User: The target is a bacterial superoxide dismutase.

Target sequence: MEKPIEEILANLEVLPEQIRGAVRNNGGGFYNHNLYFEIMGPNAGGEPAGELAEKIKEAFGSFDAFKEEFSKAAATRFGSGWAWLVVNKDGKLKVTSTANQDNPLMPGATSCGCSQGTPILGIDVWEHAYYLNYQNRRPDYISAFFNVINWDEVSKKYEATK

Starting minibinder sequence: MDKLERALEYIAALRDKSDDDDDDDDDDDEPGFLLQSVERQAFEYIQYKKILKYILRRYFDDSDV

In silico complex, binder last:
């Protein structure tokens, strides 16, 4: 399931034009939420360990610097969308955001091709999914999200990209 | 299925943890916010999967999703 959907989303342009938009939205929504639930769960919170922790320090300077960059991406996403930690094609960690149900597998969905790749962590920041039209709750939601991240699962996803 | 069930079990645990006697039943509280969001997103996940399978089956002979 995961592999075929990833190939579809990375190659949307090969689909018949009449279904391309529907596959982008519904395939993206499926993939994004699947990832969201996969990296959420018990034994959550804290910090990554092992190679992922080393790569985060290498890419961002520290875990705290990563959290700041990730939180900023999530807090400043205009409209509905997602913020991501991505392993790009060069194996480097990047933080980015995407609109609506787009994700970093999709060509052109990220602001820089260097941020295109395999997401290993994502936060849903769709306003109307759970907000009562009050934007002042987004920072609290983002803070709470760090408490529910299962870093062991994120590390497994990182290892799968090798 | 395991990952959705695991996430839902975790949400249920958060709901139990937030089962304080709060007269307001204020949906702005952090556990209530997160719980409502995740329940809505679980429903949306099921709909996205169902619709995607339908589209792909119609065009690609029951493609894996």
């Amino acid at each position: 399931m995961e592999k075929p959907i990833e190939e579809i989303l990375a190659n949307l342009e090969v689909l018949p034009e009449q279904i391309r938009g529907a596959v982008r939205n519904n395939g993206g929504g499926f993939y994004n939420h699947n990832l969201y639930f996969e990296i959420m769960g018990p034994n959550a919170g804290g910090e990554p360990a092992g190679e992922l922790a080393e790569k985060i320090k290498e890419a961002f300077g520290s875990f705290d610097a990563f959290k700041e960059e990730f939180s900023k991406a999530a807090a400043t996403r205009f409209g509905s969308g997602w913020a991501w930690l991505v392993v790009n094609k060069d194996g480097k960690l990047k933080v980015t955001s995407t609109a609506n149900q787009d994700n970093p597998l999709m060509p052109g969905a990220t602001s820089c091709g260097c941020s295109q790749g395999t997401p290993i962590l994502g936060i849903d920041v769709w306003e109307h999914a759970y907000y009562l039209n009050y934007q002042n709750r987004r920072p609290d939601y983002i803070s709470a999200f760090f408490n529910v991240i299962n870093w062991d699962e994120v590390s497994k996803k990182y290892e799968a990209t090798k | 299925m395991d990952k959705l069930e695991r996430a839902l079990e975790y949400i249920a645990a958060l709901r139990d943890k937030s089962d304080d006697d709060d007269d307001d039943d204020d949906d702005d509280d952090e556990p209530g916010f997160l719980l409502q969001s995740v329940e809505r997103q679980a429903f949306e996940y099921i709909q996205y999967k169902k619709i995607l399978k339908y589209i792909l089956r119609r065009y690609f002979d029951d493609s894996d999703v």

All structures and binding outcomes here are computed predictions, not measurements.

Should the binder mutation Ala13Glu go into affinity maturation?

Reply: It is optional, as predicted binding is unaffected. Neither alanine nor glutamate makes steady target contact from this spot in the binder's first helix. Binder Ala7 loses contact with target Phe37, at no apparent cost. The parent sequence stays.

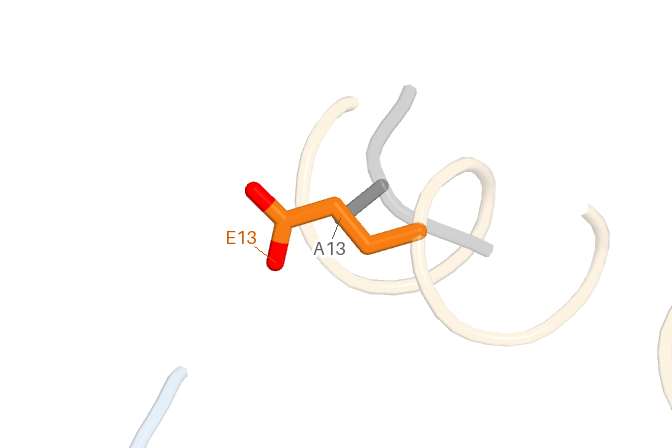
Ala13Glu, with the old side chain gray and the new one orange; target residues, blue in the close-ups, are too distant to appear here. Each close-up shows one of several predicted models, with close polar atoms joined by dashes; the description keeps to bonds found in a majority of the models.

User: Does Val65Pro disrupt association with the target?

Reply: No, predicted association is unchanged. Valine, at the binder's C-terminus, only grazes target Met1, and proline has no lasting contact, so there is probably little to lose. Valine stays.

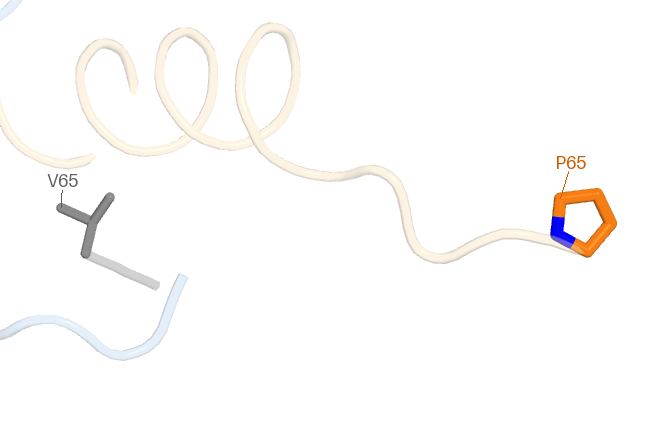
Val65Pro, with the old binder laid onto the new pose and no target residue close enough to draw.

User: Is the Phe33Asp candidate a poorer binder than the parent sequence?

Reply: No, it is predicted to be equivalent. Phenylalanine, in the binder's second helix, lies against target Arg137. Aspartate could pair with that positive charge, but this candidate cannot be placed reliably, so any such compensation is speculative. It is not adopted.

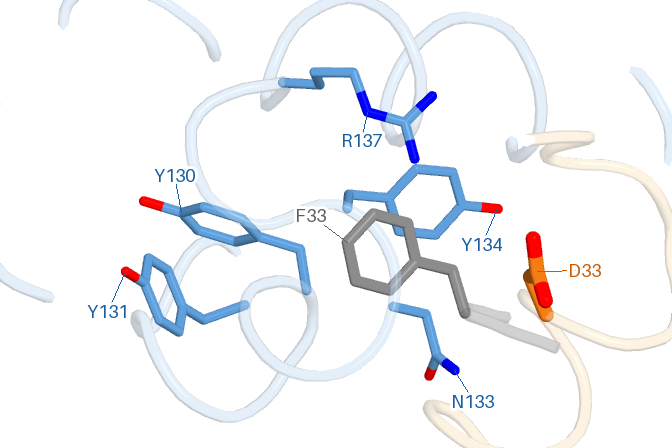
Phe33Asp beside target Tyr131, Tyr134 and Arg137.

User: Does the binder do worse after Ile55Val?

Reply: No, it is expected to bind about the same. Both side chains reach from the second helix to target Ile19 and Ala22, suggesting that a slightly smaller hydrophobic group suffices. Binder Phe60 loses contact with target Leu15, and the parent sequence keeps isoleucine.

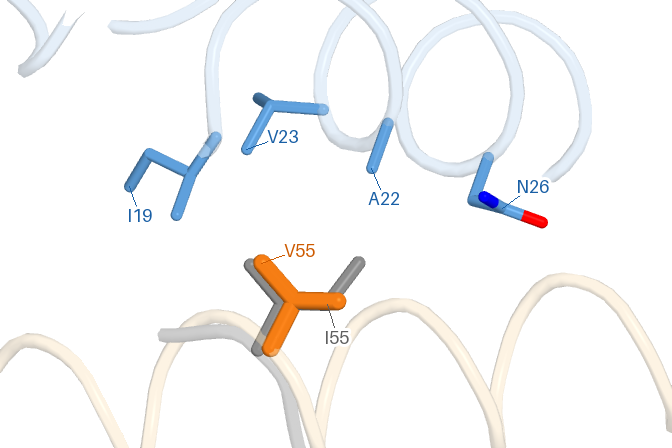
Ile55Val near target Ile19 and Ala22.

User: Is Arg40Gly+Leu52Glu worth taking forward?

Reply: No, it seems to undermine binding in the model. Both positions are in the second helix, where Arg40 has no steady target contact and Leu52 nestles against target Asn26, Gly27 and Phe30. The new pose is uncertain. Glutamate may bury a charge and glycine may loosen the helix, but their effects cannot be separated.

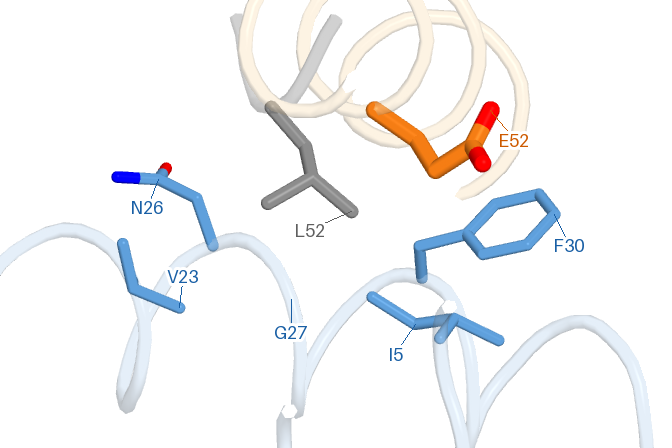
Leu52Glu facing target Asn26, Gly27 and Phe30.

User: Does Asp64Leu interfere with association?

Reply: No, it is predicted to promote association. Aspartate, at the end of the second helix, touches target Pro4, whereas leucine has no steady partner. Elsewhere, binder Ala7 gains contact with target Met40, and binder Glu30 approaches the similarly charged target Asp140. These shifts do not clearly explain the gain. The candidate becomes the parent sequence.

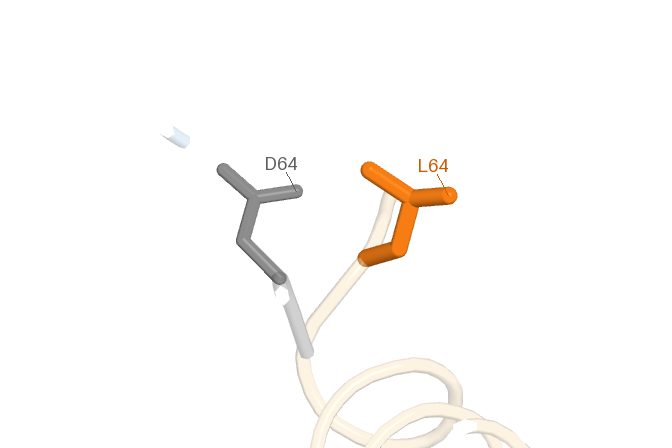
Asp64Leu, with the old binder laid onto the new pose and no target residue within drawing range.

User: Is the Gln36Asn candidate a weaker binder than the parent sequence?

Reply: Yes, it is predicted to be weaker, so it is dropped. Glutamine, in the second helix, only brushes target Asn133, and the new pose is unreliable. So faint a contact explains little, though asparagine's lower helix propensity might matter.

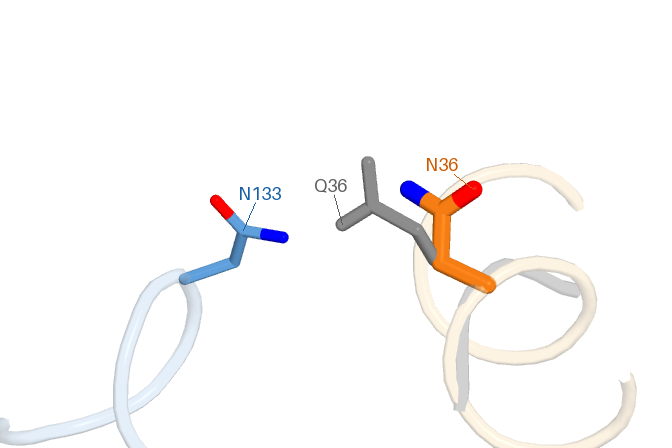
Gln36Asn next to target Asn133.

User: Is binding worse after Phe33Leu+Arg40Pro?

Reply: Yes, predicted binding is far worse, and the pair is rejected. In the current parent sequence, Phe33 rests on target Arg137, and Arg40 hydrogen-bonds to the backbone of target His128. The candidate has no trustworthy pose. Proline cannot make that bond and tends to break helices, making it a plausible culprit, but neither mutation is tested alone.

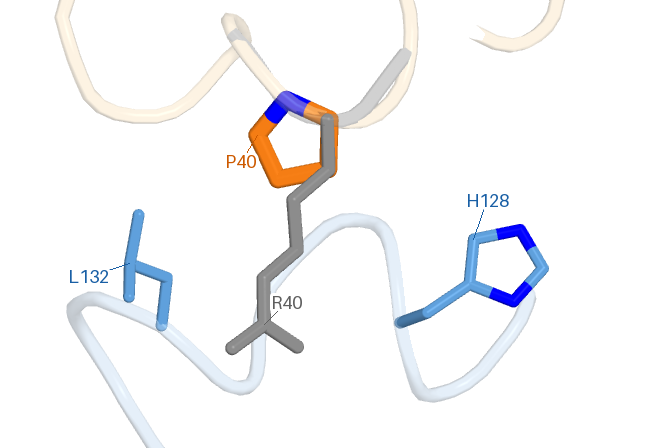
Arg40Pro near target His128 and Leu132.

User: Should Tyr45Phe be included in affinity maturation?

Reply: No, it is expected to weaken binding. This second-helix tyrosine sits among target Phe30, His33, Asn34 and Phe37, and hydrogen-bonds to Asn34. Phenylalanine keeps the ring but lacks the hydroxyl. Although its pose is uncertain, the result suggests that the polar tip matters.

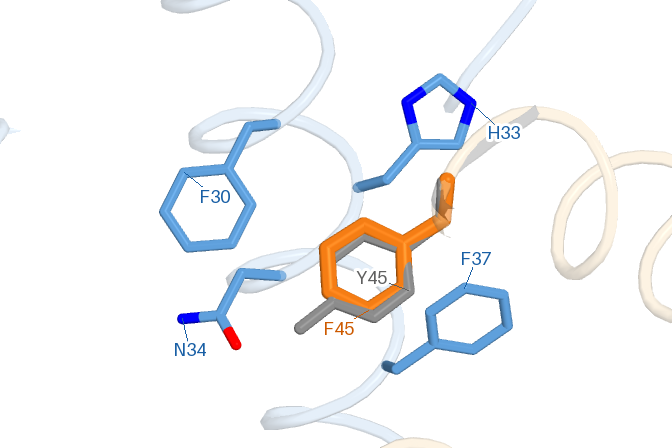
Tyr45Phe among target Phe30, His33, Asn34 and Phe37.

User: Does Phe33His disrupt association?

Reply: Yes, in the prediction it does, so phenylalanine stays. Histidine trades contact with target Arg137 for Asn133 and Tyr134. Binder Tyr10 also gains a hydrogen bond to the backbone of target Ala44, and binder Glu30 moves from target Asp140 toward Ala144. Histidine may suit Arg137 poorly, but the contacts give no clear reason for the decline.

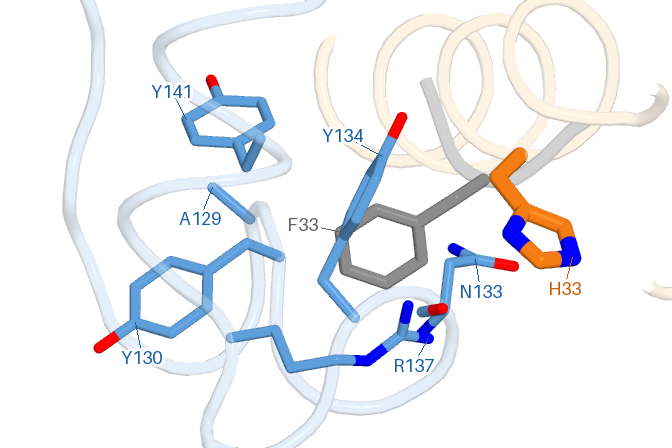
Phe33His with target Asn133, Tyr134 and Arg137.

User: Is the Tyr10Leu candidate a poorer binder than the parent sequence?

Reply: Yes, it is modelled as poorer and is set aside. Tyrosine extends from the first helix across target Gly41, Pro42, Ala44 and Val148. The smaller leucine may cover that patch less well in this sequence, though its placement is too uncertain to tell.

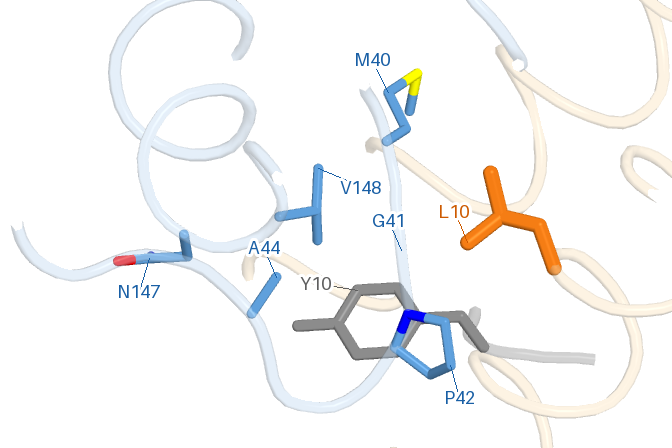
Tyr10Leu beside target Gly41, Pro42, Ala44 and Val148.

User: Does the binder fare worse with Phe33His+Tyr59Ala?

Reply: Yes, it is predicted to bind worse, and neither mutation is kept. Phe33 contacts target Arg137, while Tyr59, late in the second helix, covers target Pro16 and Ile19. No dependable pose emerges for the pair. Alanine offers less hydrophobic surface, but Phe33His is already unfavorable alone, so Tyr59Ala's share is unknown.

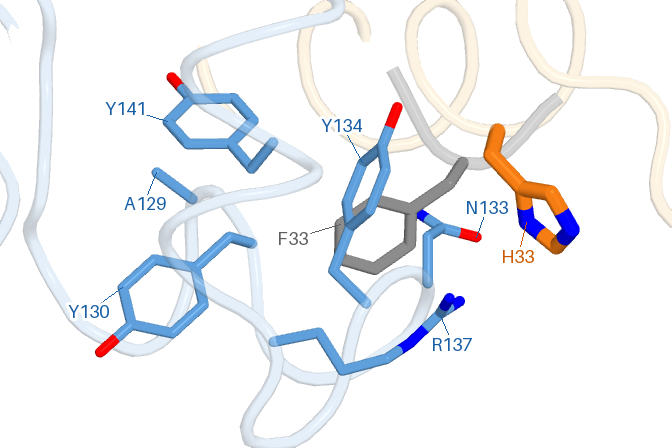
Phe33His, from the double mutant, near target Tyr134 and Arg137.

User: Does Ser37Ala belong in the next design?

Reply: It is optional, with no predicted change in binding. This second-helix serine hydrogen-bonds to the backbone of target Ala129 and touches target Tyr141. Alanine keeps only the latter contact, while binder Gln41 switches its hydrogen bond from target Tyr36 to His33. The hydroxyl appears dispensable, though serine stays.

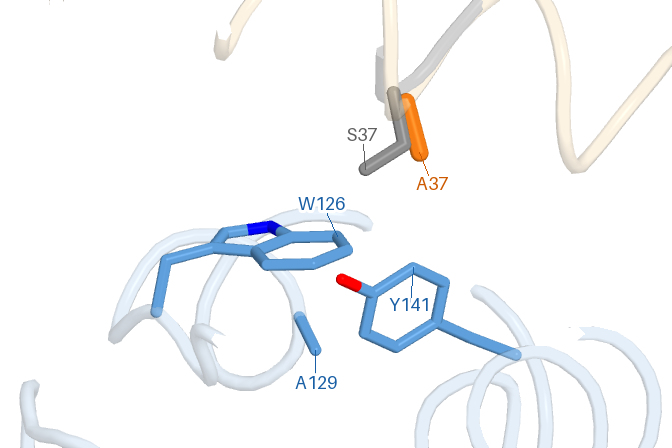
Ser37Ala by target Trp126, Ala129 and Tyr141.

User: Does Lys3Ala+Tyr10Leu hinder association?

Reply: No, association is predicted to improve, making this the parent sequence. In the first helix, Lys3 gives up its salt bridge to target Glu38, and alanine touches target Asn34 instead. Leu10 meets target Met40, Pro42 and Val148, losing tyrosine's contacts with Gly41 and Ala44. Binder Arg6 gains a salt bridge to target Glu153, and binder Ala13 reaches Pro42.

Since Tyr10Leu alone is unfavorable, Lys3Ala makes the difference here, perhaps by letting the helix reseat. Its effect without leucine is untested.

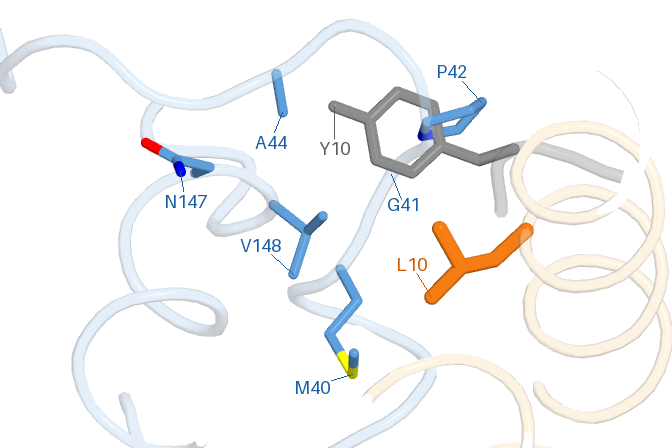
Tyr10Leu, from the double mutant, near target Met40, Pro42 and Val148.

User: Is the Phe33Tyr candidate inferior to the parent sequence?

Reply: No, the two are computed to bind equally well. Phenylalanine now lies against target Asp140 and Tyr141. Tyrosine touches Asp140 and Arg137 and hydrogen-bonds to the arginine, which may just offset leaving Tyr141. Phenylalanine is retained.

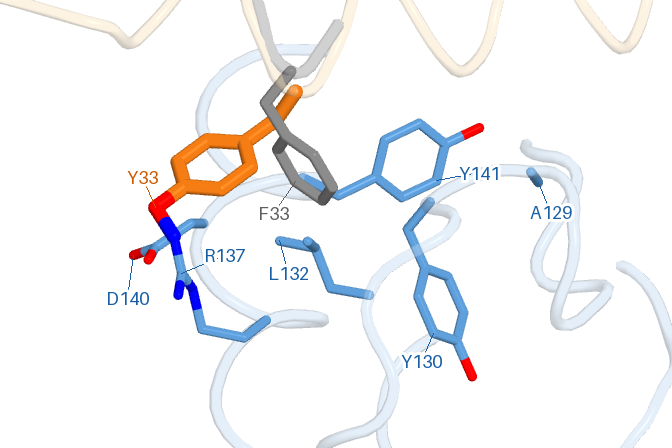
Phe33Tyr with target Arg137, Asp140 and Tyr141.

User: Is binding worse after Gln41Thr?

Reply: Yes, predicted binding is worse, so threonine is dropped. Glutamine, midway along the second helix, contacts target His33, Tyr36 and Asp124, with a hydrogen bond to Tyr36. Threonine only touches Tyr36. Its branched side chain seems poorly shaped to reach the other polar partners.

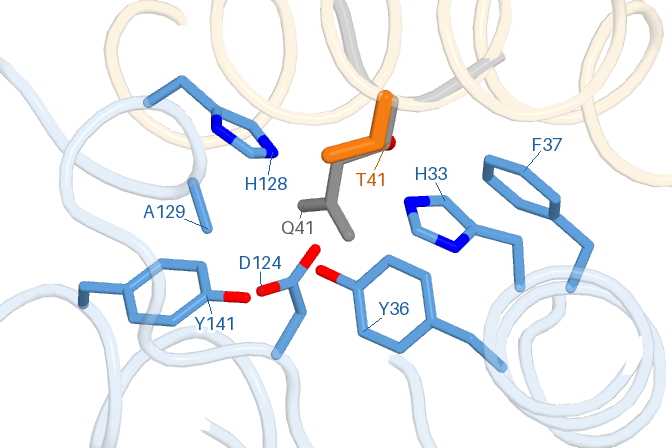
Gln41Thr facing target His33, Tyr36 and Asp124.

User: Should Gln41Asp go into affinity maturation?

Reply: Yes, it seems to boost binding in the model and joins the parent sequence. Aspartate keeps glutamine's neighbors, adds target Phe37, and hydrogen-bonds to target His33 instead of Tyr36. Binder Glu44 also gains a hydrogen bond to that histidine. Carboxylates are good acceptors, and these bonds may outweigh repulsion from nearby target Asp124.

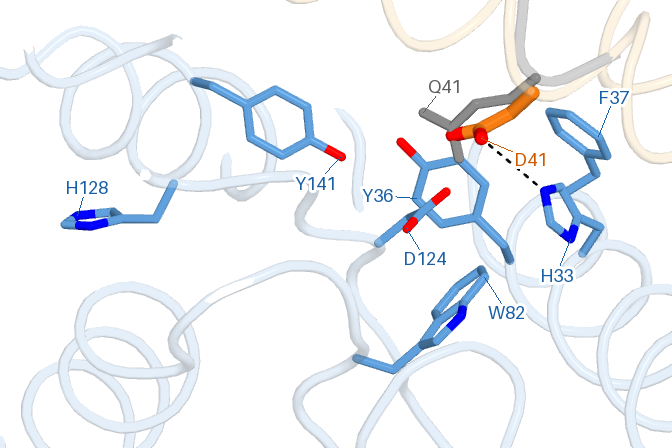
Gln41Asp among target His33, Tyr36, Phe37 and Asp124.

User: Does Glu44Asp disrupt association?

Reply: No, modelled association is unaffected. The shorter acid still touches target His33 from the second helix, but loses both the hydrogen bond and the close approach to negatively charged target Asp124. Those effects may cancel. Glutamate remains.

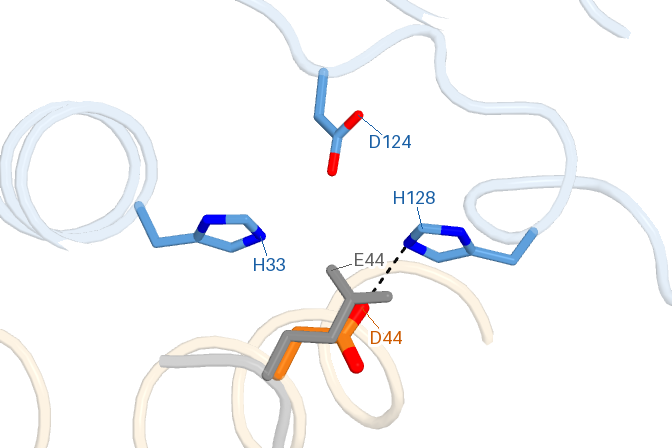
Glu44Asp near target His33 and Asp124.

User: Is the Ala13Tyr candidate a poorer binder than the parent sequence?

Reply: No, it is predicted to be better and is carried forward. Both residues touch target Pro42, but an aromatic ring offers proline a broader surface, which may explain the gain. Binder Ala3 also reaches target Phe37, while binder Leu10 shifts from target Pro42 to Gly41.

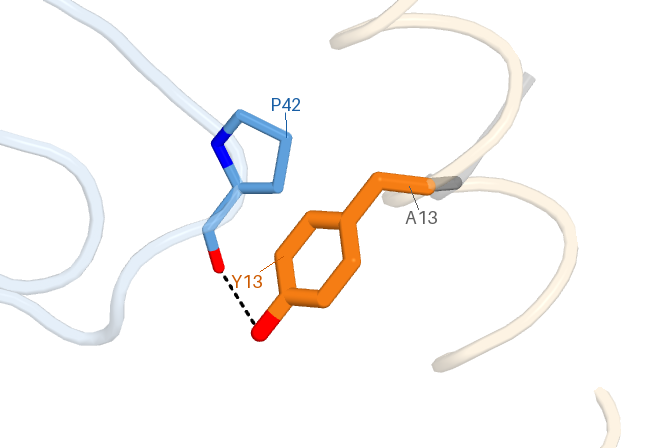
Ala13Tyr against target Pro42.

User: Which design is best overall?

Reply: The one combining Lys3Ala+Tyr10Leu+Ala13Tyr+Gln41Asp+Asp64Leu. It is predicted to bind far better than the starting design, with a confidently modelled interface.

Final sequence: MDALERALELIAYLRDKSDDDDDDDDDDDEPGFLLQSVERDAFEYIQYKKILKYILRRYFDDSLV

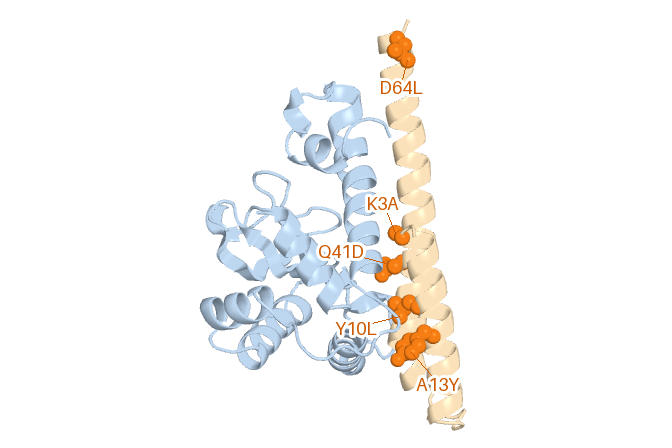
The final complex, with the target pale blue, the binder pale orange and side chains that differ from the start as orange spheres.

User: What does this target want from a binder?

Reply: The predictions favor a long, largely hydrophobic helix face with well-placed polar groups. Binder Tyr45 seems to need its hydroxyl for target Asn34, and Tyr48 and Leu52 pack beside it on target Asn26 and Phe30. Binder positions 55 and 59 cover target Ile19, with either isoleucine or valine serving at 55. Aspartate is favored at binder position 41, facing target His33, and either acid works at 44.

On the first helix, the predictions favor Tyr13 against target Pro42, and Leu10 against target Met40 and Val148 when accompanied by Ala3. Binder position 33, near target Arg137, accepts phenylalanine, tyrosine or, less certainly, aspartate. Leu64 is favored without a clear structural reason.

In the binder, the predictions argue against His33, Asn36, Thr41, Phe45 and Leu10 alongside Lys3. Glycine or proline at 40 and a charge at 52 also look risky, although that evidence comes only from paired mutations.